# A minibinder against a Streptomycetaceae ATP-binding protein

A phenylalanine sits in a loop of the target, an ATP-binding protein from Streptomycetaceae, with side chains from two binder helices gathered around it. From there the site runs across several strands to a helix bearing aromatic residues. The binder has 70 residues and three helices.

Target sequence: MTYTIDRAPSPESPRLGAMTLHPTPESVSRARRWFLKFIAPYDPACSVEDCALMISELVTNAIVYGRSDDSWFVRVEWFREGTALRVEVHNPGFPVNVQLRRPDAEETHGRGLLLVDAIADSWHVGLSPFGGTVVSFTVAEAWPD

Starting binder: MSLREMLEKHISREDIEEVYANLHLDLKFVESQMKYFAGTGNEESKAYLRQRHAEILRDIAITYKVLYLN

Predicted structure:
């Protein structure tokens, strides 16, 4: 379960938006609202509400399971990838070795990854170039040709 | 769509102000991670963070112009 650092935006996969959040409960609702607001002008055909729900669950996981004792941030970025929407949730405080080696209900906790697995067309967990872990998910047919 | 187009055509001034605030949080985060990686051999993260740093500074300048210089 090794994940190559997924790259800086390029003309083939432009970043449509990003946000950096303090690891507090209010950031969950902020992440959902900001995503919905900033994705709307791109008019995707997929369920942006499902994407926002997945974002909120992954941010919740980062807050609950990712920190141990530091000030740190959660960062969300979203990209157009051909006809698909890709979203990345970066968790610098999340224990990387535990998640990459044993991504199961006991370690990944809870419902966030189970929900993403149920809704997204694909997902990955890997090393973040910001430090720590990134969870990314992809929803197909956001902009069908 | 460029950041300038998004800010000028698709979101309210209140939202642009929040974008400006969030970009400063982005900058703080990225500069903190640049310090963390400066003493390591992780050249991929170093390069990625330098690129993101430059992008954030550019976006701050764009957003400032939209908010204050008309």
């Amino acid at each position: 379960m090794t994940y190559t650092i997924d790259r800086a935006p390029s003309p083939e996969s432009p970043r449509l938006g990003a946000m950096t959040l303090h690891p507090t409960p209010e950031s969950v609702s902020r992440a959902r609202r900001w995503f919905l607001k900033f994705i709307a002008p791109y008019d995707p055909a997929c369920s942006v509400e499902d994407c926002a729900l997945m974002i909120s669950e992954l941010v919740t996981n980062a807050i609950v399971y990712g920190r141990s004792d530091d000030s740190w941030f959660v960062r969300v970025e979203w990209f157009r990838e051909g006809t698909a929407l890709r979203v990345e949730v970066h968790n610098p405080g999340f224990p990387v070795n535990v998640q990459l080696r044993r991504p199961d209900a006991e370690e990944t906790h809870g419902r966030g990854l189970l929900l993403v697995d149920a809704i997204a067309d694909s997902w990955h967990v890997g090393l973040s170039p910001f430090g720590g872990t990134v969870v990314s998910f992809t929803v197909a047919e956001a902009w069908p040709d | 769509m460029s950041l300038r187009e998004m800010l000028e055509k698709h979101i309210s001034r209140e939202d642009i102000e929040e974008v400006y605030a969030n970009l400063h949080l982005d900058l703080k985060f990225v500069e903190s991670q640049m310090k963390y990686f400066a003493g390591t051999g992780n050249e991929e993260s170093k390069a990625y963070l330098r690129q993101r740093h430059a992008e954030i500074l550019r976006d701050i300048a764009i957003t400032y112009k939209v908010l204050y210089l008309n």

Nothing here is measured: the structures are computed, and each replacement's effect is inferred from the predicted interface. Every mutant is made from, and compared with, the working design, which is initially the starting binder.

## Helices 2 and 3 against the target

E18M replaces a helix 2 glutamate that forms a salt bridge with target R30 and rests on target W34. It is predicted to have no appreciable effect on binding and is not kept. Methionine retains the W34 contact without the charge pair, suggesting that this salt bridge adds little.

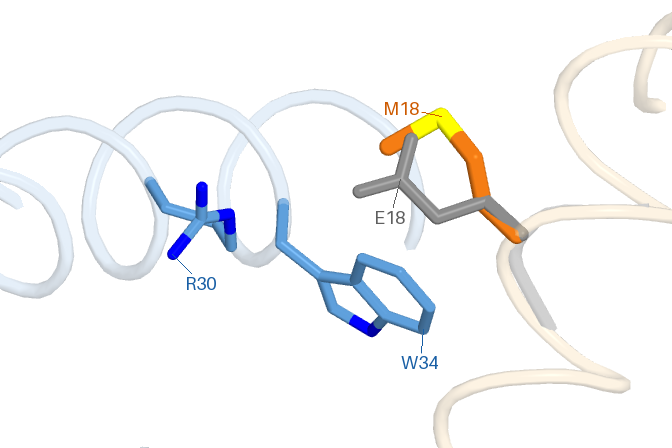
E18M beside target R30 and W34, with the old side chain gray, the new one orange and target residues blue. Dashes in these pictures mark polar contacts in a single prediction; only those that persist from model to model count as bonds in the text.

Y48E changes a helix 3 tyrosine that lies against target R7, P129 and F130. Swapping it in is expected to leave a weaker binder, so it is dropped. Glutamate reaches only P129, and a charged side chain is probably a poor substitute for a ring beside this nonpolar loop.

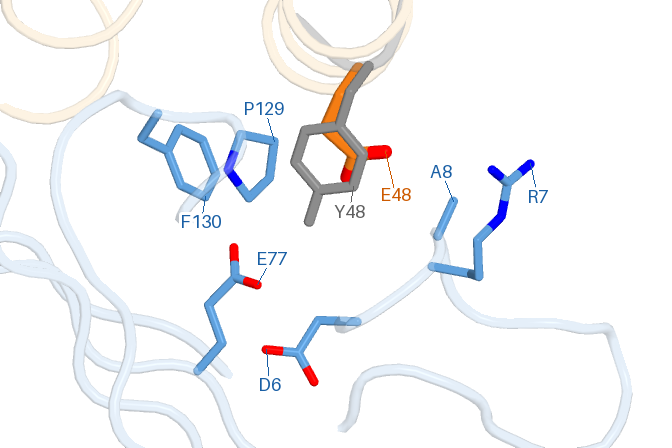
Y48E near target R7, E77, P129 and F130.

Y48F removes just the hydroxyl from that same tyrosine. Against the working design, the prediction is much stronger binding, and Y48F is carried forward. Phenylalanine keeps target P129 and F130 while giving up target R7. The hydroxyl may be costly to bury without a good partner, though the contacts alone do not explain so large a gain.

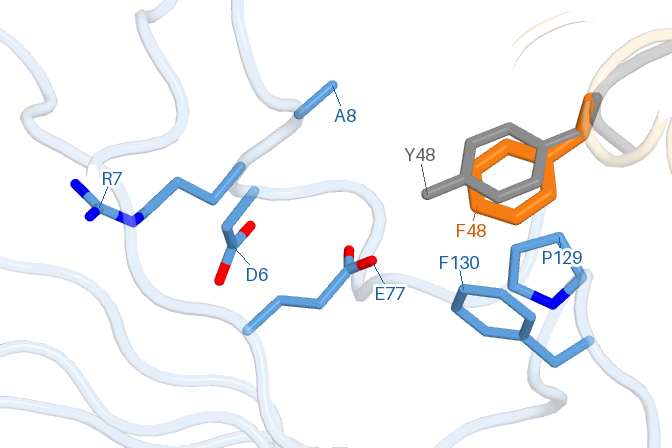
Y48F near target R7, E77, P129 and F130.

## Helix 2 and the loop before it

H24Y alters a helix 2 histidine with no lasting target contact. Carrying it, the binder forms a modelled interaction that about matches the working design's, and histidine stays. Tyrosine finds no partner either. Binder D26 loses its hydrogen bond to the backbone of target T20, at no apparent cost.

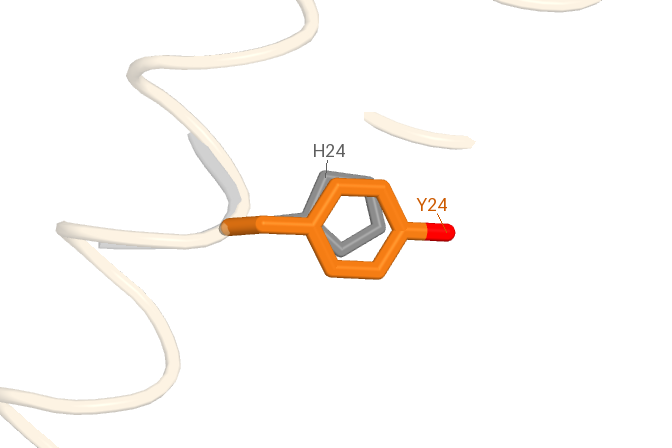
H24Y, with no target residue close enough to draw.

F37G strips helix 2 of a ring that covers target F130 and G131. This one is flagged as probably far looser in the prediction, and is set aside. Glycine makes no stable contact, and binder Q33 loses its hydrogen bond to the F130 backbone. Lost packing and glycine's tendency to loosen helices may both contribute.

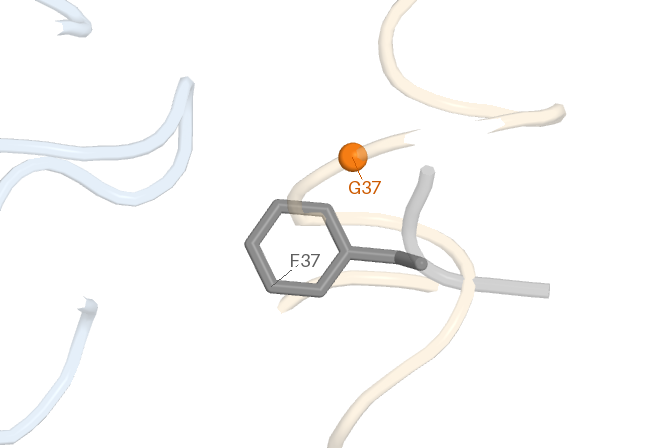
F37G, with the old binder laid onto the new pose and no target residue close enough to draw.

I11N changes a binder loop isoleucine that leans on target F38. It is predicted to weaken binding, so isoleucine remains. Asparagine only grazes target K37 and F38, and its polar amide likely makes a poorer partner for the aromatic ring than a hydrocarbon does.

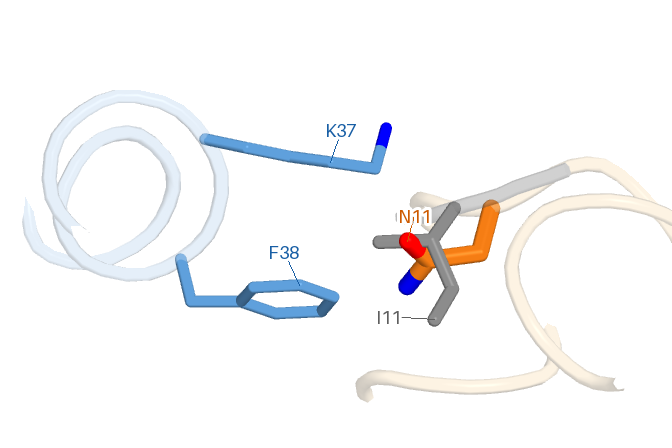
I11N beside target K37 and F38.

## Around target F130

F48V puts a short, branched side chain where the binder's ring meets target P129 and F130. The swap is expected to leave a much weaker binder and is not adopted. Valine touches P129 alone. Binder D26 also loses its bond to the target T20 backbone, and binder R52 parts from target R15. Being nonpolar seems insufficient here without the reach to meet F130.

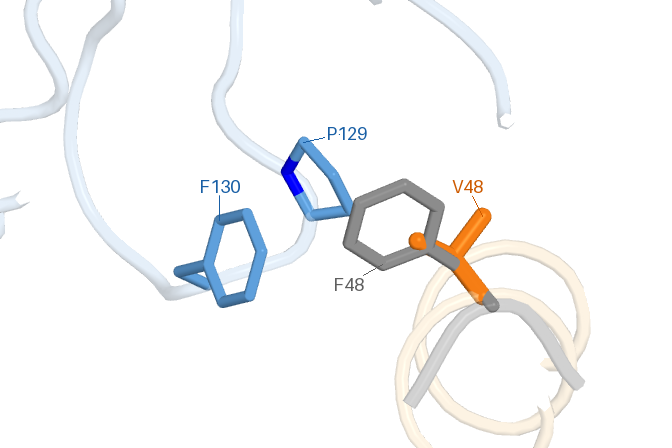
F48V beside target P129 and F130.

R52V removes a helix 3 arginine that pairs with target E77 and lies against target R15 and F130, close to the positive charges of target R15 and R75. Compared with the working design, computed binding is weaker, and arginine stays. Valine merely brushes R75 and F130. The salt bridge and the long side chain's packing apparently outweigh any repulsion.

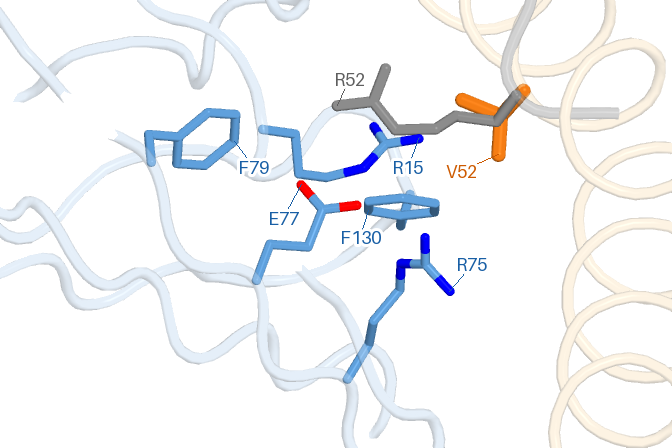
R52V among target R15, R75, E77, F79 and F130.

V30S replaces a helix 2 valine in only glancing contact with target F130. With it, the binder forms a far weaker predicted interaction, and valine is retained. Serine has no persistent contact, binder F29 leaves target R75, and binder D26 and S45 lose their hydrogen bonds to the backbones of target T20 and P129, respectively. Valine may brace the binder so that its neighbours line up with the target.

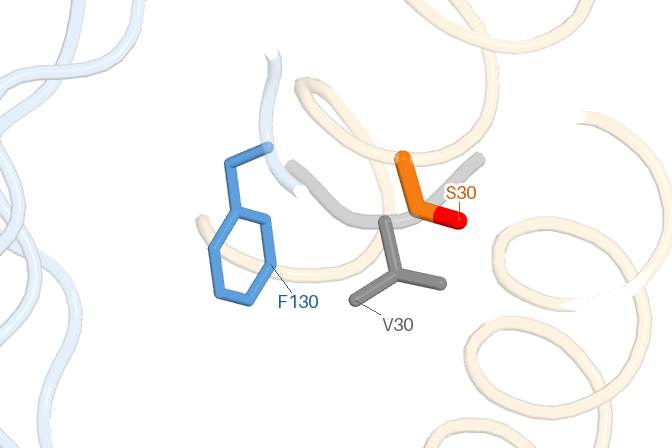
V30S near target F130.

## Helix 1 and the far end of helix 2

M6L exchanges a helix 1 methionine that spans target F38, P41 and Y42. The flag here is probably indistinguishable predicted binding, so the working design stands. Leucine holds F38 and P41 but not Y42, which seems to be enough nonpolar cover for this patch.

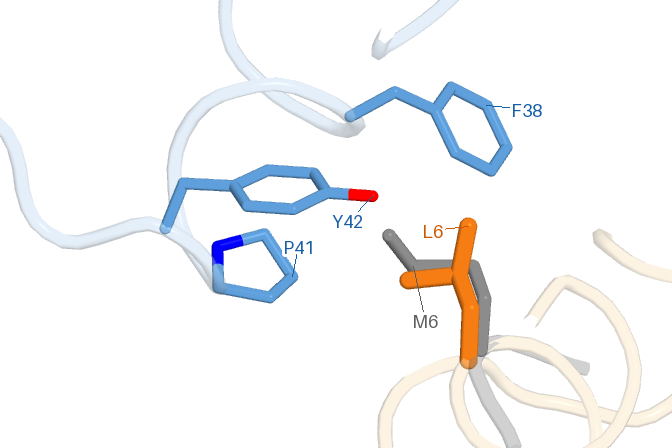
M6L beside target F38, P41 and Y42.

Y36Q replaces a helix 2 tyrosine that has no consistent target partner. It leaves modelled binding essentially unchanged and is not kept. Glutamine does not engage the target either, so the ring appears dispensable.

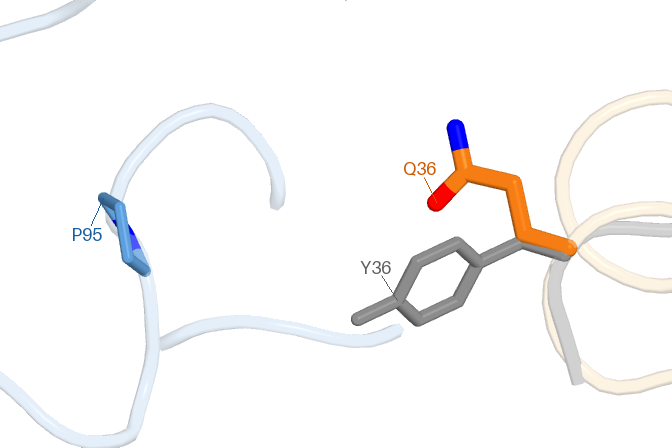
Y36Q near target P95.

Y36D puts a negative charge in place of the same unengaged tyrosine. Swapping it in is predicted to give an equally good binder, and tyrosine stays. Aspartate makes no lasting contact, presumably leaving its charge to the solvent.

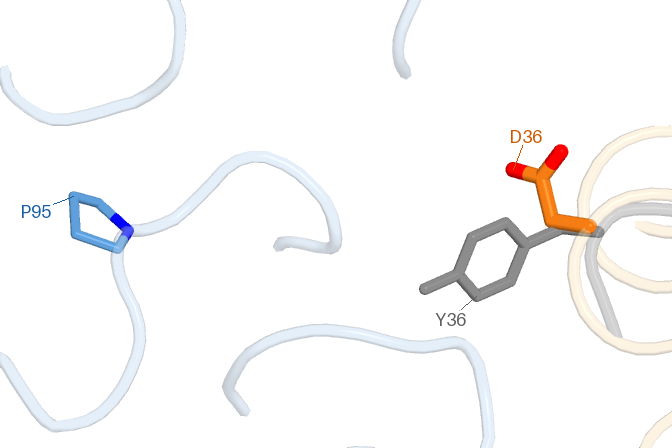
Y36D near target P95.

## The target loops at P129 and F94

F48A cuts the binder ring that lies on target P129 and F130 back to a methyl group. Versus the working design, it is computed to be far weaker and is discarded. Alanine keeps only P129. Binder D26 trades its bond to the target T20 backbone for simple packing, and binder R52 leaves target R15. As with glutamate and valine, failure to reach F130 is the likely cause.

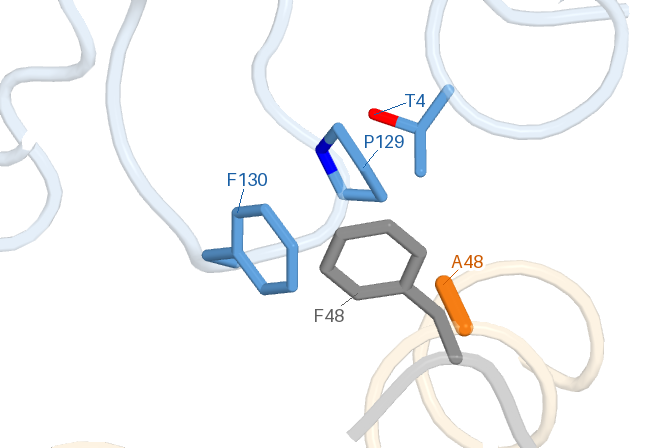
F48A near target T4, P129 and F130.

Q33I replaces the helix 2 glutamine that hydrogen-bonds to the backbone of target F130. Carrying it, the binder makes a much weaker modelled interaction, so glutamine remains. Isoleucine lies against F130, and binder S32 gains contact with target F94. However, binder F37 comes off F130, and binder S45 loses its bond to the target P129 backbone. The glutamine's hydrogen bond probably positions this loop in a way that added nonpolar contact cannot.

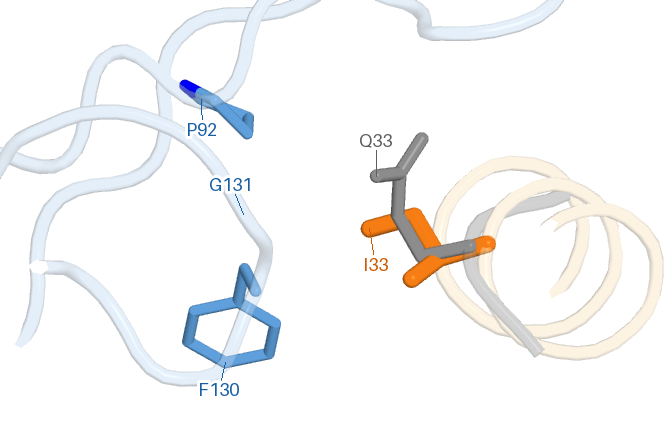
Q33I beside target P92, F130 and G131.

Y36I brings a branched hydrocarbon to the binder position where tyrosine stands clear of the target. It is flagged as probably no different in predicted affinity and is not adopted. Isoleucine also stays clear, consistent with a position that tolerates varied chemistry. Binder D26 again loses its bond to the target T20 backbone without evident penalty.

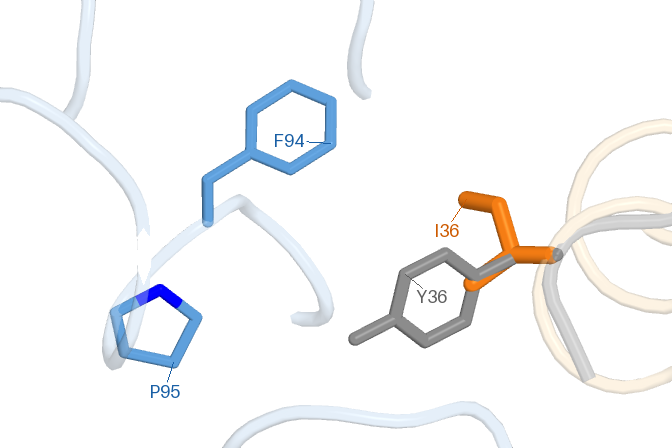
Y36I near target F94 and P95.

## The target strand at T20

D26S shortens a helix 2 aspartate that hydrogen-bonds to the backbone and side chain of target T20 and forms a salt bridge with target R75. It is predicted to improve binding and joins Y48F in the working design. Serine hydrogen-bonds to T20 and R75, without the backbone bond or salt bridge. A small neutral hydroxyl may satisfy these partners while costing less than a carboxylate to remove from water.

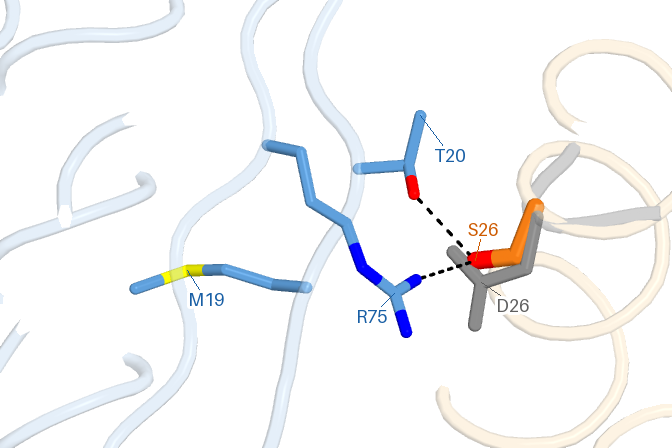
D26S beside target M19, T20 and R75.

N22Y enlarges a helix 2 asparagine that rests on target M19 and hydrogen-bonds to the target T20 backbone. This swap is expected to leave a far weaker binder and is rejected. Tyrosine instead meets target L21, R30 and W34, and binder E18 gains a hydrogen bond to W34. Meanwhile, binder L25 loses target F73, and binder F29 loses target T20 and R75. The bulky ring likely shifts helix 2 on the strands as well as removing a backbone anchor.

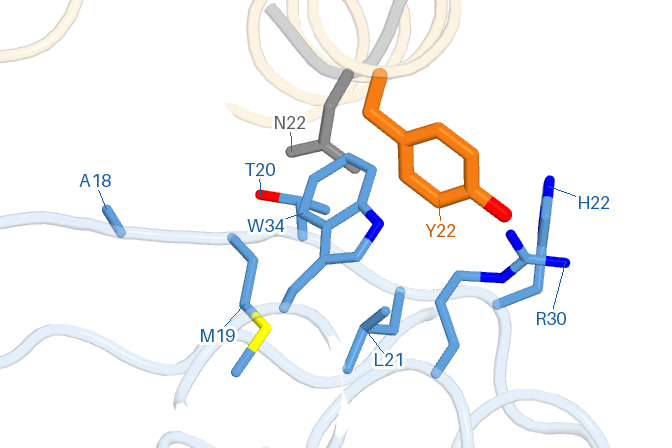
N22Y among target M19, T20, L21, R30 and W34.

## The binder's connecting loop and helix 3

I11F puts a ring in place of the loop isoleucine on target F38. Set against the working design, predicted binding is equivalent, and isoleucine stays. Phenylalanine contacts target K37 as well as F38. Taken with the asparagine mutant, this suggests that nonpolar character matters more here than exact shape.

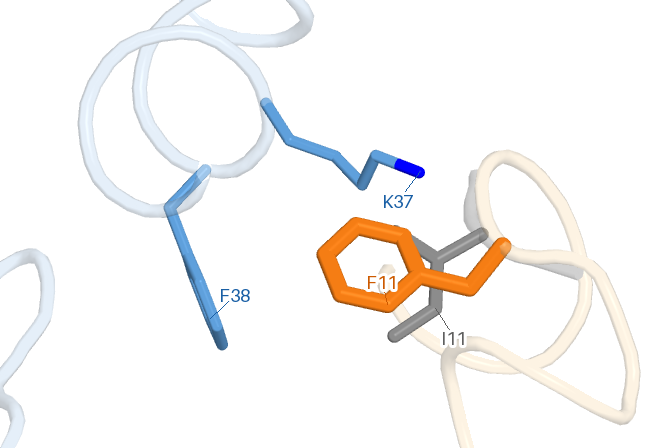
I11F beside target K37 and F38.

L69G removes a leucine at the end of helix 3, away from the target. With it, the computed interaction roughly matches the working design's, and it is not kept. Glycine is equally out of contact, which probably explains the indifference.

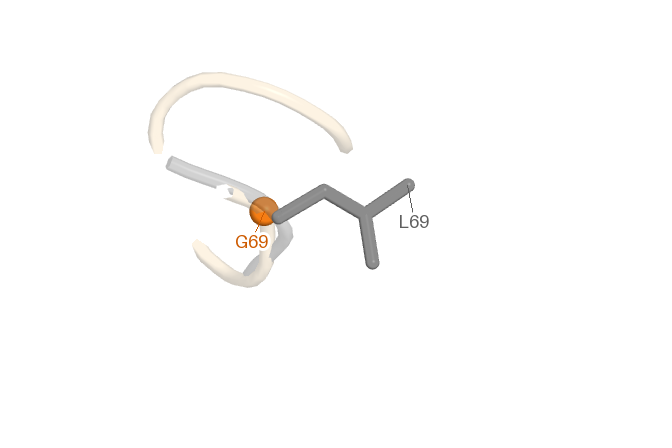
L69G, with no target residue close enough to draw.

## The interface as a whole

The best design of the series carries D26S+Y48F. It is predicted to bind far better than the starting binder, and its interface is modelled with confidence.

Final binder: MSLREMLEKHISREDIEEVYANLHLSLKFVESQMKYFAGTGNEESKAFLRQRHAEILRDIAITYKVLYLN

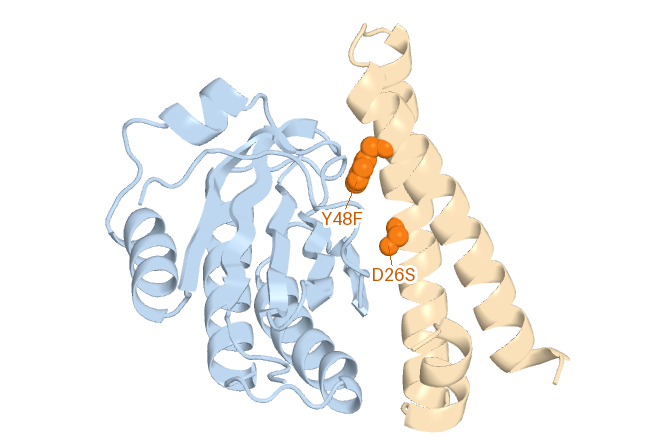
The whole final complex, with the target pale blue, the binder pale orange and the side chains that differ from the start as orange spheres.

The predictions favor a binder that surrounds target F130 with nonpolar side chains while hydrogen-bonding to the backbone of its loop. That means phenylalanine at binder positions 37 and 48, glutamine at 33 and a supporting valine at 30. Along the target's strands, they favor compact polar residues, asparagine at 22 and serine at 26, with arginine at 52 reaching target E77. Against the target's helix, they favor nonpolar side chains of some latitude in shape: isoleucine or phenylalanine at binder position 11, and methionine or leucine at 6.

Binder positions 18, 24, 36 and 69 tolerate the replacements tried. The predictions disfavor a small or charged residue or a ring hydroxyl at 48, glycine at 37, polar residues at 11 and 30, a short nonpolar one at 52, and any trade of the hydrogen bonds from 22 and 33 to the target backbone for extra packing.